Biochemist: The target is a DivIVA domain-containing protein from Catellatospora, possibly just one domain of it.

Target sequence: MSPDFTVVLRGFDREEVDSLLAEFAEGRLSAEELTRVDLTVVLRGYDRVQVLEHLALLAATATAEPLAASRQQSFATVPFFAKGYDRAQVDALVARVAPVLAGGGGITADELERAAVDLARGGYDREQVDGWRAAVVRELRGRG

Starting minibinder: MSKKKRKRLRRFLRKEYKKAKKAYKRAVEYFDKYEKVVPISPEFRKRFLESLEEDIKILDEALQ

Predicted starting complex, target first:
Amino acid sequence: MSPDFTVVLRGFDREEVDSLLAEFAEGRLSAEELTRVDLTVVLRGYDRVQVLEHLALLAATATAEPLAASRQQSFATVPFFAKGYDRAQVDALVARVAPVLAGGGGITADELERAAVDLARGGYDREQVDGWRAAVVRELRGRG
Amino acid sequence: MSKKKRKRLRRFLRKEYKKAKKAYKRAVEYFDKYEKVVPISPEFRKRFLESLEEDIKILDEALQ
């Protein structure tokens, strides 16, 4: 949900702000990109300080969550009577991602997002792995 | 322009000037408080404050 920004005599272009927030919500912008945007000042735009406060909050929240999640090295396993992600397949993905996070080449964000992972009894917690995958994808797309 | 119209314009401009000064002060207070918690570049801070300062300069000149 977009916040209710006050419209003032001179403020940031409303369409630019709305588009920026939508792109961030859809995972197409990194936290760093939020702090580098160049918004146009126009007549009857959004209050610039209110927009600043909102963008800074989003950047602080996104930076803390994606970095911690993307660096997760272990995942909880589910009980034997439940299915989680196949541990060997997840371990292989983590190994493919680690060099890329260190600045090397390897798996792309699109390849990671599309990677199929089978379910297995006693596998890794799906929420934790999904959170890690989303965080790495977001980080890789934010690099360029 | 009539004398009444000029008085109304100056009152409006004084209100906008006060708002612009308040916005600048709030932005500085925000940057000082959150600079080390949020990854805000010095260039973004500079450009942001310059845009608010320009409004103040325009309004100050209009009120002279």

Structural biologist: All structures and binding changes here are computed, not measured in the lab.

Biochemist: In the first trial, does the binder swap E16D improve recognition of the target?

Structural biologist: No, predicted recognition worsens. Aspartate keeps the charge on a shorter side chain and suits helix 1 less well. But neither version has a reliable docking arrangement, so contacts cannot explain the drop. The starting design remains the parent sequence.

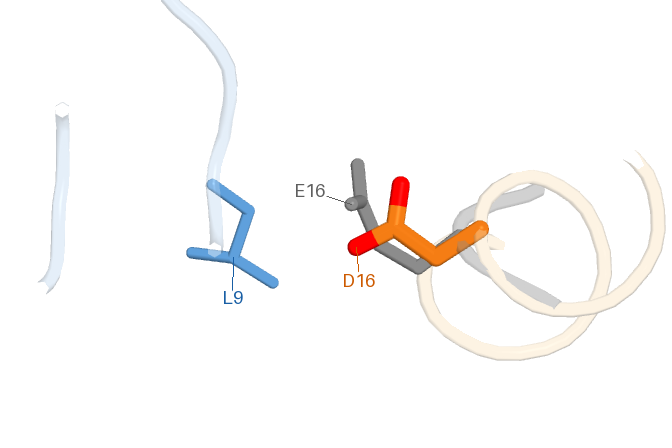
E16D near target L9, with the old binder laid onto the new pose, the old side chain gray, the new one orange and target residues blue. Only one of the repeated predictions is pictured each time, with dashes for its possible hydrogen bonds; the description keeps to bonds found in a majority of the models.

Biochemist: Briefly, P39M and binding?

Structural biologist: Essentially no predicted effect. A flexible methionine replaces a rigid proline in the loop between the helices, and the binder's placement stays uncertain. The swap is not kept.

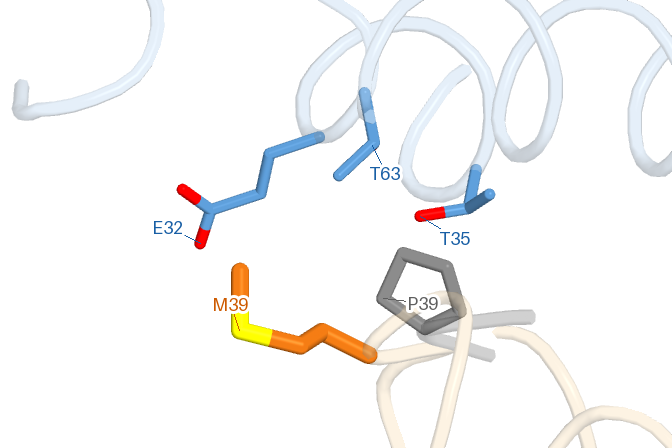
P39M with target E32, T35 and T63.

Biochemist: Is it true that E16V with A27W would leave binding unaffected?

Structural biologist: No, predicted binding drops. The pair removes a charge and adds a bulky ring in helix 1, still without convincing docking. I cannot separate their effects, and both are discarded.

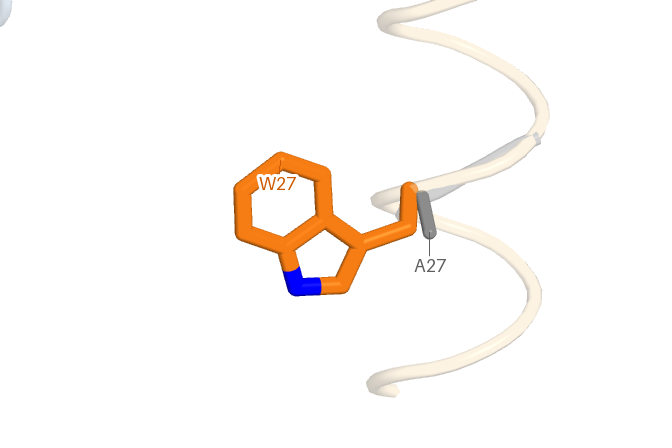
A27W, with the old binder laid onto the new pose and no target residue close enough to draw.

Biochemist: How would you categorise R26P: affinity-enhancing, reducing or neutral?

Structural biologist: Affinity-reducing, by prediction. Helix 1 loses a positive charge and a backbone hydrogen-bond donor. Either could matter, but there are no trustworthy contacts to compare. R26 stays.

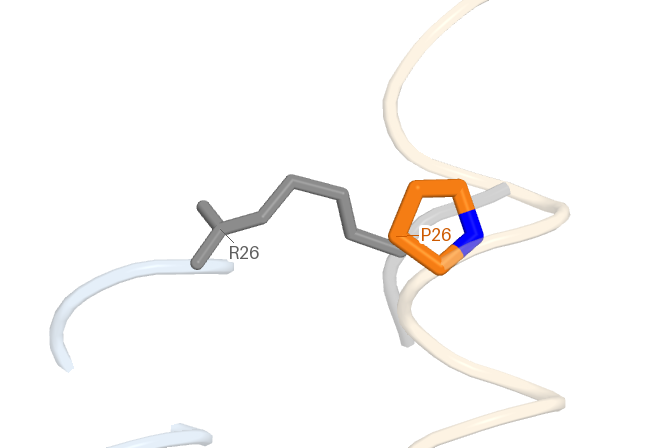
R26P, with the old binder laid onto the new pose and no target residue close enough to draw.

Biochemist: Should I worry that Y30L might wreck binding?

Structural biologist: No, it is predicted to enhance binding greatly. The binder now has a well-defined position, with L30 in helix 1 resting against L52 and E53 on a target helix. A compact, nonpolar leucine plausibly fits there better than tyrosine's long ring and hydroxyl. This becomes the parent sequence.

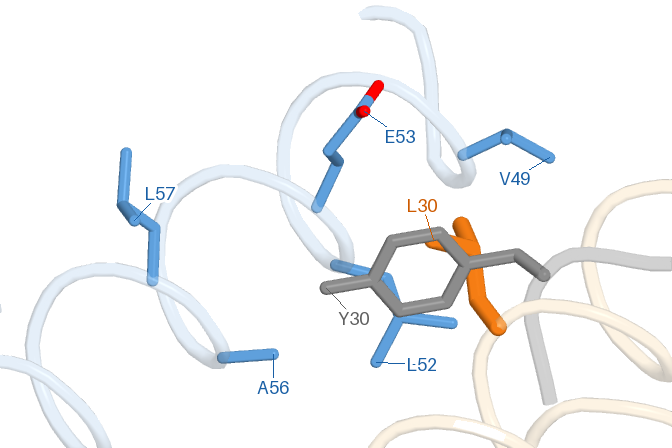
Y30L with target V49, L52, E53, A56 and L57.

Biochemist: Does F44D improve recognition?

Structural biologist: No, predicted recognition worsens sharply. In the parent sequence, F44 in helix 2 lies against target T35. With aspartate, the model no longer places the binder reliably. A small, charged group is probably a poor replacement for the ring's nonpolar surface, so F44 stays.

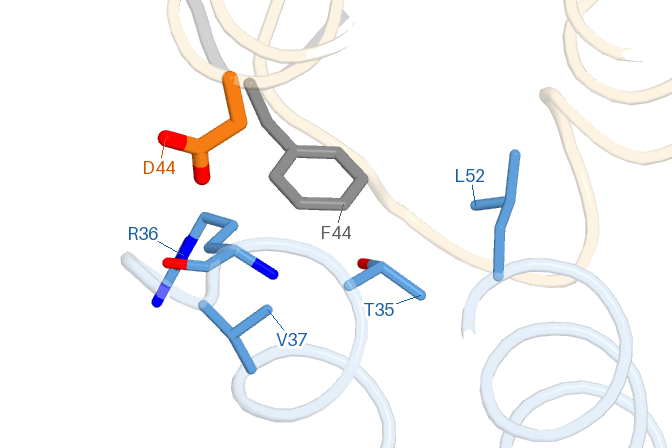
F44D with target T35, R36, V37 and L52, the variant laid onto the earlier design's pose.

Biochemist: Briefly, K5S with Y34F?

Structural biologist: They improve predicted binding. Position 5, early in helix 1, makes no lasting target contact either way. Further along, Y34 meets only target A56, whereas F34 nestles among target T35, L52, L55, A56 and A59. Binder V37 also gains packing against target A59 and A60.

Losing the hydroxyl may let the ring settle into this largely nonpolar patch, though neither swap is tested alone. Both enter the parent sequence.

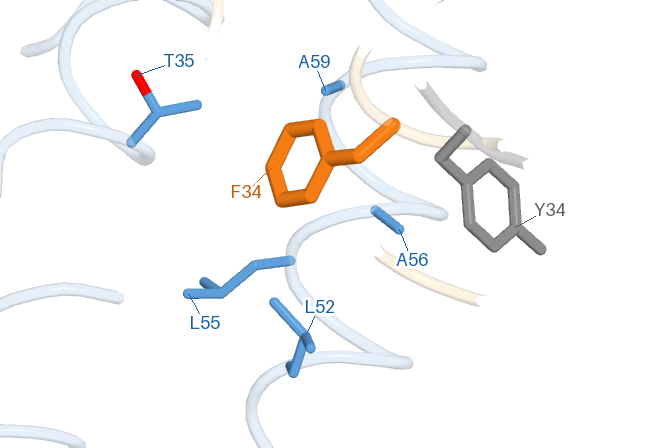
Y34F with target T35, L52, L55, A56 and A59.

Biochemist: Would D55P leave binding unaffected?

Structural biologist: No, predicted binding falls steeply. Binder D55, in helix 2, forms salt bridges with R10 on a target strand and R48 on a target helix. Proline holds no steady contact with the target. The lost charge is a likely cause, perhaps compounded by helix distortion. We keep D55.

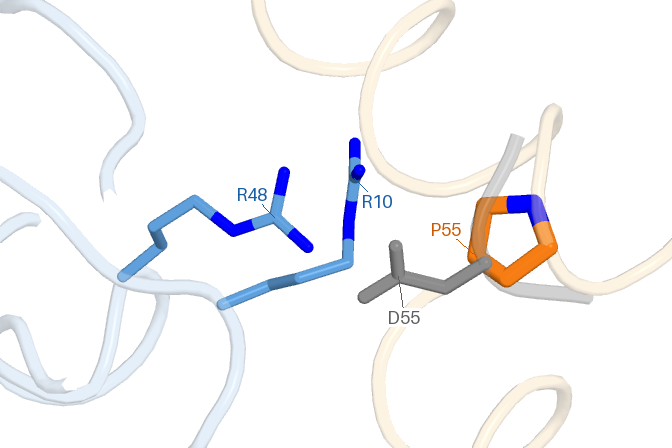
D55P with target R10 and R48.

Biochemist: Which category fits F31Y with D55V?

Structural biologist: Strongly affinity-reducing, in the model. The parent sequence has F31 in helix 1 against target L52, and D55 paired with the target arginines. Adding a hydroxyl to one and removing the other's charge leaves no dependable docking. This trial alone cannot apportion the blame, and neither swap is kept.

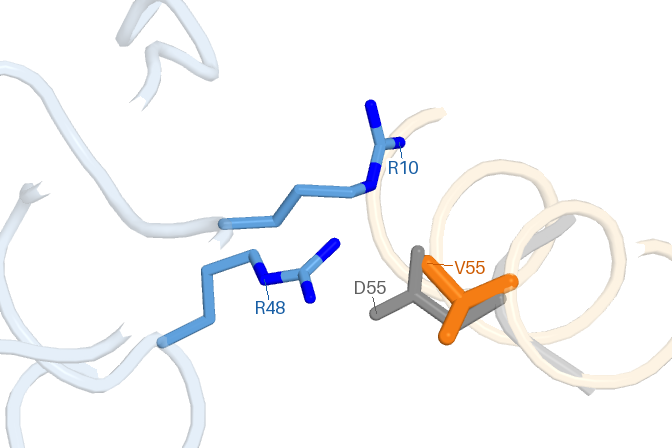
D55V with target R10 and R48, the variant laid onto the earlier design's pose.

Biochemist: Should I worry about D55V by itself?

Structural biologist: Yes, binding is predicted to worsen greatly. Valine cannot form salt bridges with target R10 and R48, and the binder's placement again becomes uncertain. Since both valine and proline do badly, the missing carboxylate is the likeliest shared cause. The parent sequence stands.

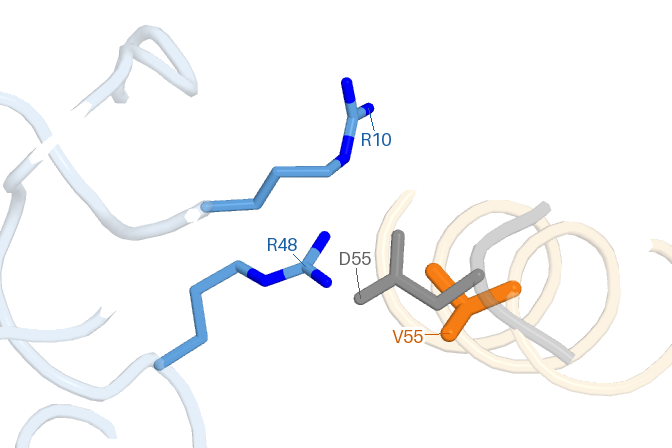
D55V with target R10 and R48.

Biochemist: Does F31Y alone improve recognition?

Structural biologist: No, predicted recognition is far worse. Tyrosine still lies against target L52, as phenylalanine does, so the contacts do not explain it. Perhaps the hydroxyl is crowded or lacks a hydrogen-bond partner. Either swap from that pair is thus enough for a large loss, and F31 stays.

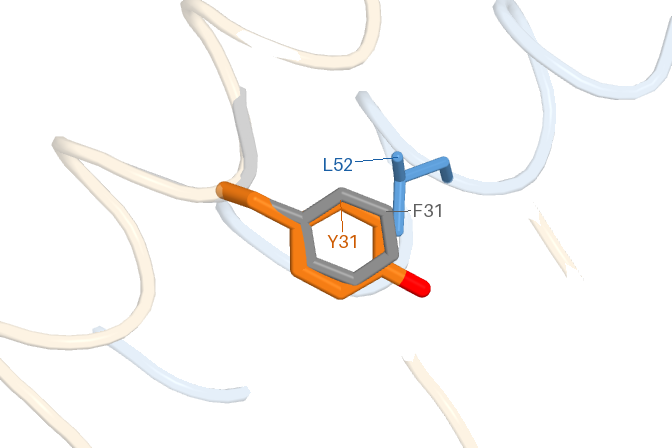
F31Y with target L52, the old binder laid onto the new pose.

Biochemist: Briefly, F34L with D55E?

Structural biologist: They severely impair predicted binding. L34 keeps target T35 but loses the ring's contacts with L52, L55, A56 and A59. E55 still pairs with target R48, but no longer R10.

Elsewhere, binder V37 leaves target A60, binder S51 loses its backbone hydrogen bond with target R48, and binder E54 loses its salt bridge with target R10. Binder E35 gains a hydrogen bond to target Q128, but binder D32 comes near the similarly charged target D125 and E127.

This suggests the binder shifts, so preserving hydrophobicity and charge may be insufficient when shapes change. Neither swap can be blamed individually, and both are dropped.

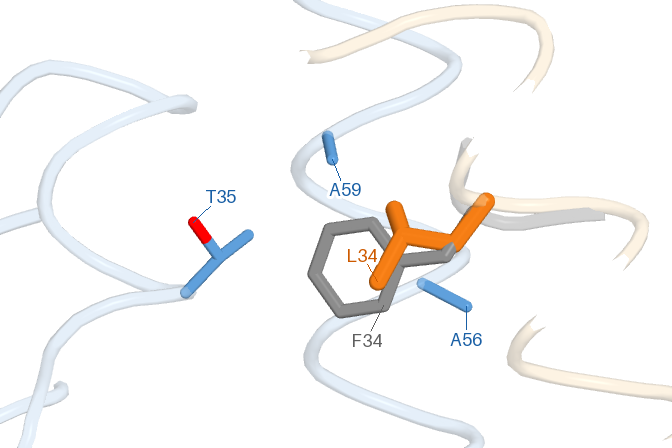
F34L with target T35, A56 and A59, the old binder laid onto the new pose.

Biochemist: Is it true that K25P would leave binding unaffected?

Structural biologist: No, predicted binding rises. Neither lysine nor proline at this helix 1 position has a lasting target contact, but binder S41, in the loop, gains a backbone hydrogen bond with target T35. Proline usually disrupts helices, and here it might bend one into a better fit, though that is only an inference. K25P joins the parent sequence.

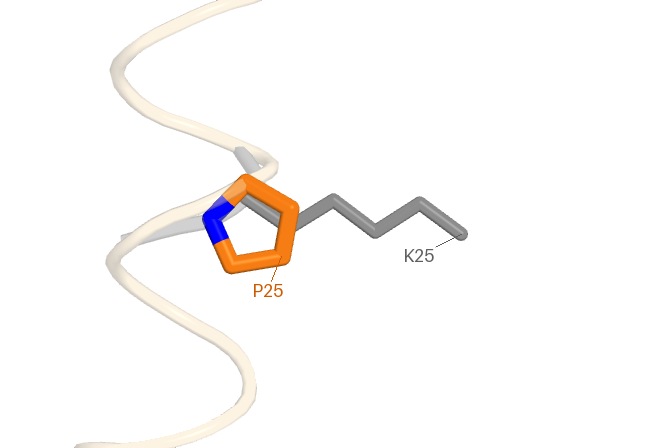
K25P, with no target residue close enough to draw.

Biochemist: How would you categorise the binder swap L52A?

Structural biologist: Strongly affinity-reducing, as predicted. This helix 2 residue only grazes target R48 as either leucine or alanine, yet neighbouring binder S51 loses its backbone hydrogen bond with that arginine. The larger side chain may brace the binder's helices and hold that segment in place. The leucine stays.

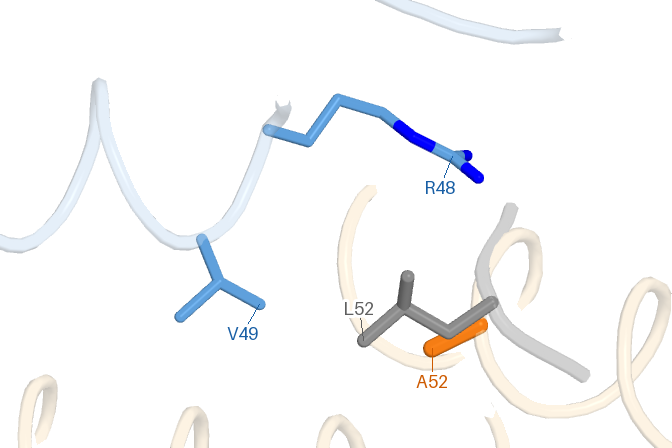
Binder L52A with target R48 and V49.

Biochemist: Should I worry that K22E might wreck binding?

Structural biologist: No, predicted binding is about the same. Neither residue at this helix 1 position engages the target consistently, which may be why reversing the charge is tolerated. It is not carried forward.

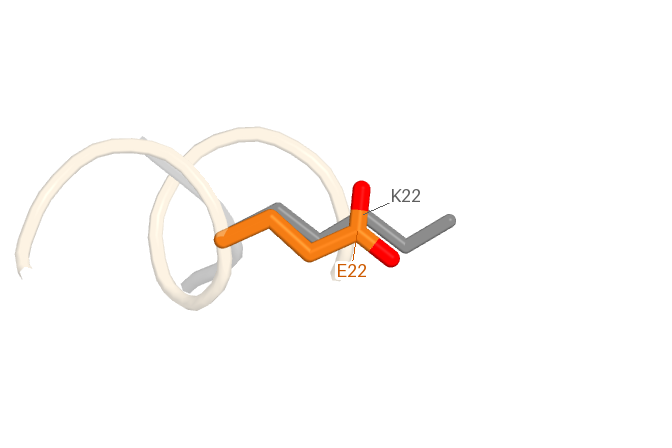
K22E, with no target residue close enough to draw.

Biochemist: Does D60E improve recognition?

Structural biologist: No, predicted recognition is essentially unaffected. The swap lengthens an acidic side chain late in helix 2, with no persistent target contact before or after. The parent sequence is unchanged.

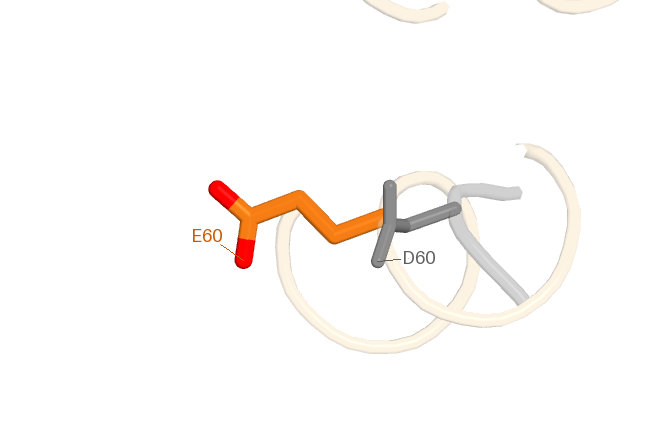
D60E, with no target residue close enough to draw.

Biochemist: Which design comes out best overall?

Structural biologist: The one carrying K5S, K25P, Y30L and Y34F. Its interface is confidently modelled, and its predicted binding is far better than the starting design's.

Final sequence: MSKKSRKRLRRFLRKEYKKAKKAYPRAVELFDKFEKVVPISPEFRKRFLESLEEDIKILDEALQ

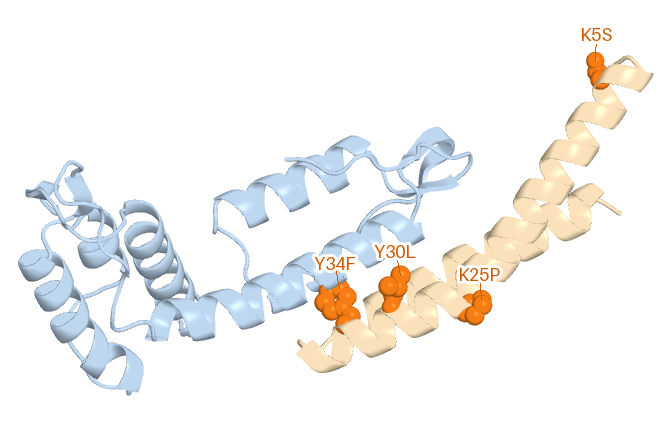
The whole final complex, with the target pale blue, the binder pale orange and the side chains that differ from the start as orange spheres.

Biochemist: So what does this target want from a binder?

Structural biologist: The predictions favor a close-fitting nonpolar face with complementary charges beside it. Binder L30, F31 and F34 gather around target L52, with F34 extending to T35, L55, A56 and A59, and binder F44 covers target T35. That points to leucine at 30 and phenylalanine at 31, 34 and 44.

Binder V37 meets target A59, A60 and T63, while binder F48 meets target F12, R48, V49 and L52. The binder's loop, V38 to S41, lies along target A31, E32 and T35. These contacts suggest mostly nonpolar side chains too, though the trials do not establish which are best.

For charge, the predictions favor aspartate at binder 55, facing target R10 and R48, supported by binder E54 and the hydrogen bonds from S51. Binder R26 and R47 pair with target E53 and D38, respectively. Away from the main contacts, leucine at binder 52 and proline at 25 are favored, probably for shaping the binder, while positions 22 and 60 tolerate the swaps tried.

The predictions argue against tyrosine at binder 30 or 31, and possibly 34, as well as aspartate at 44, shrinking binder L52, or removing the negative charge at 55.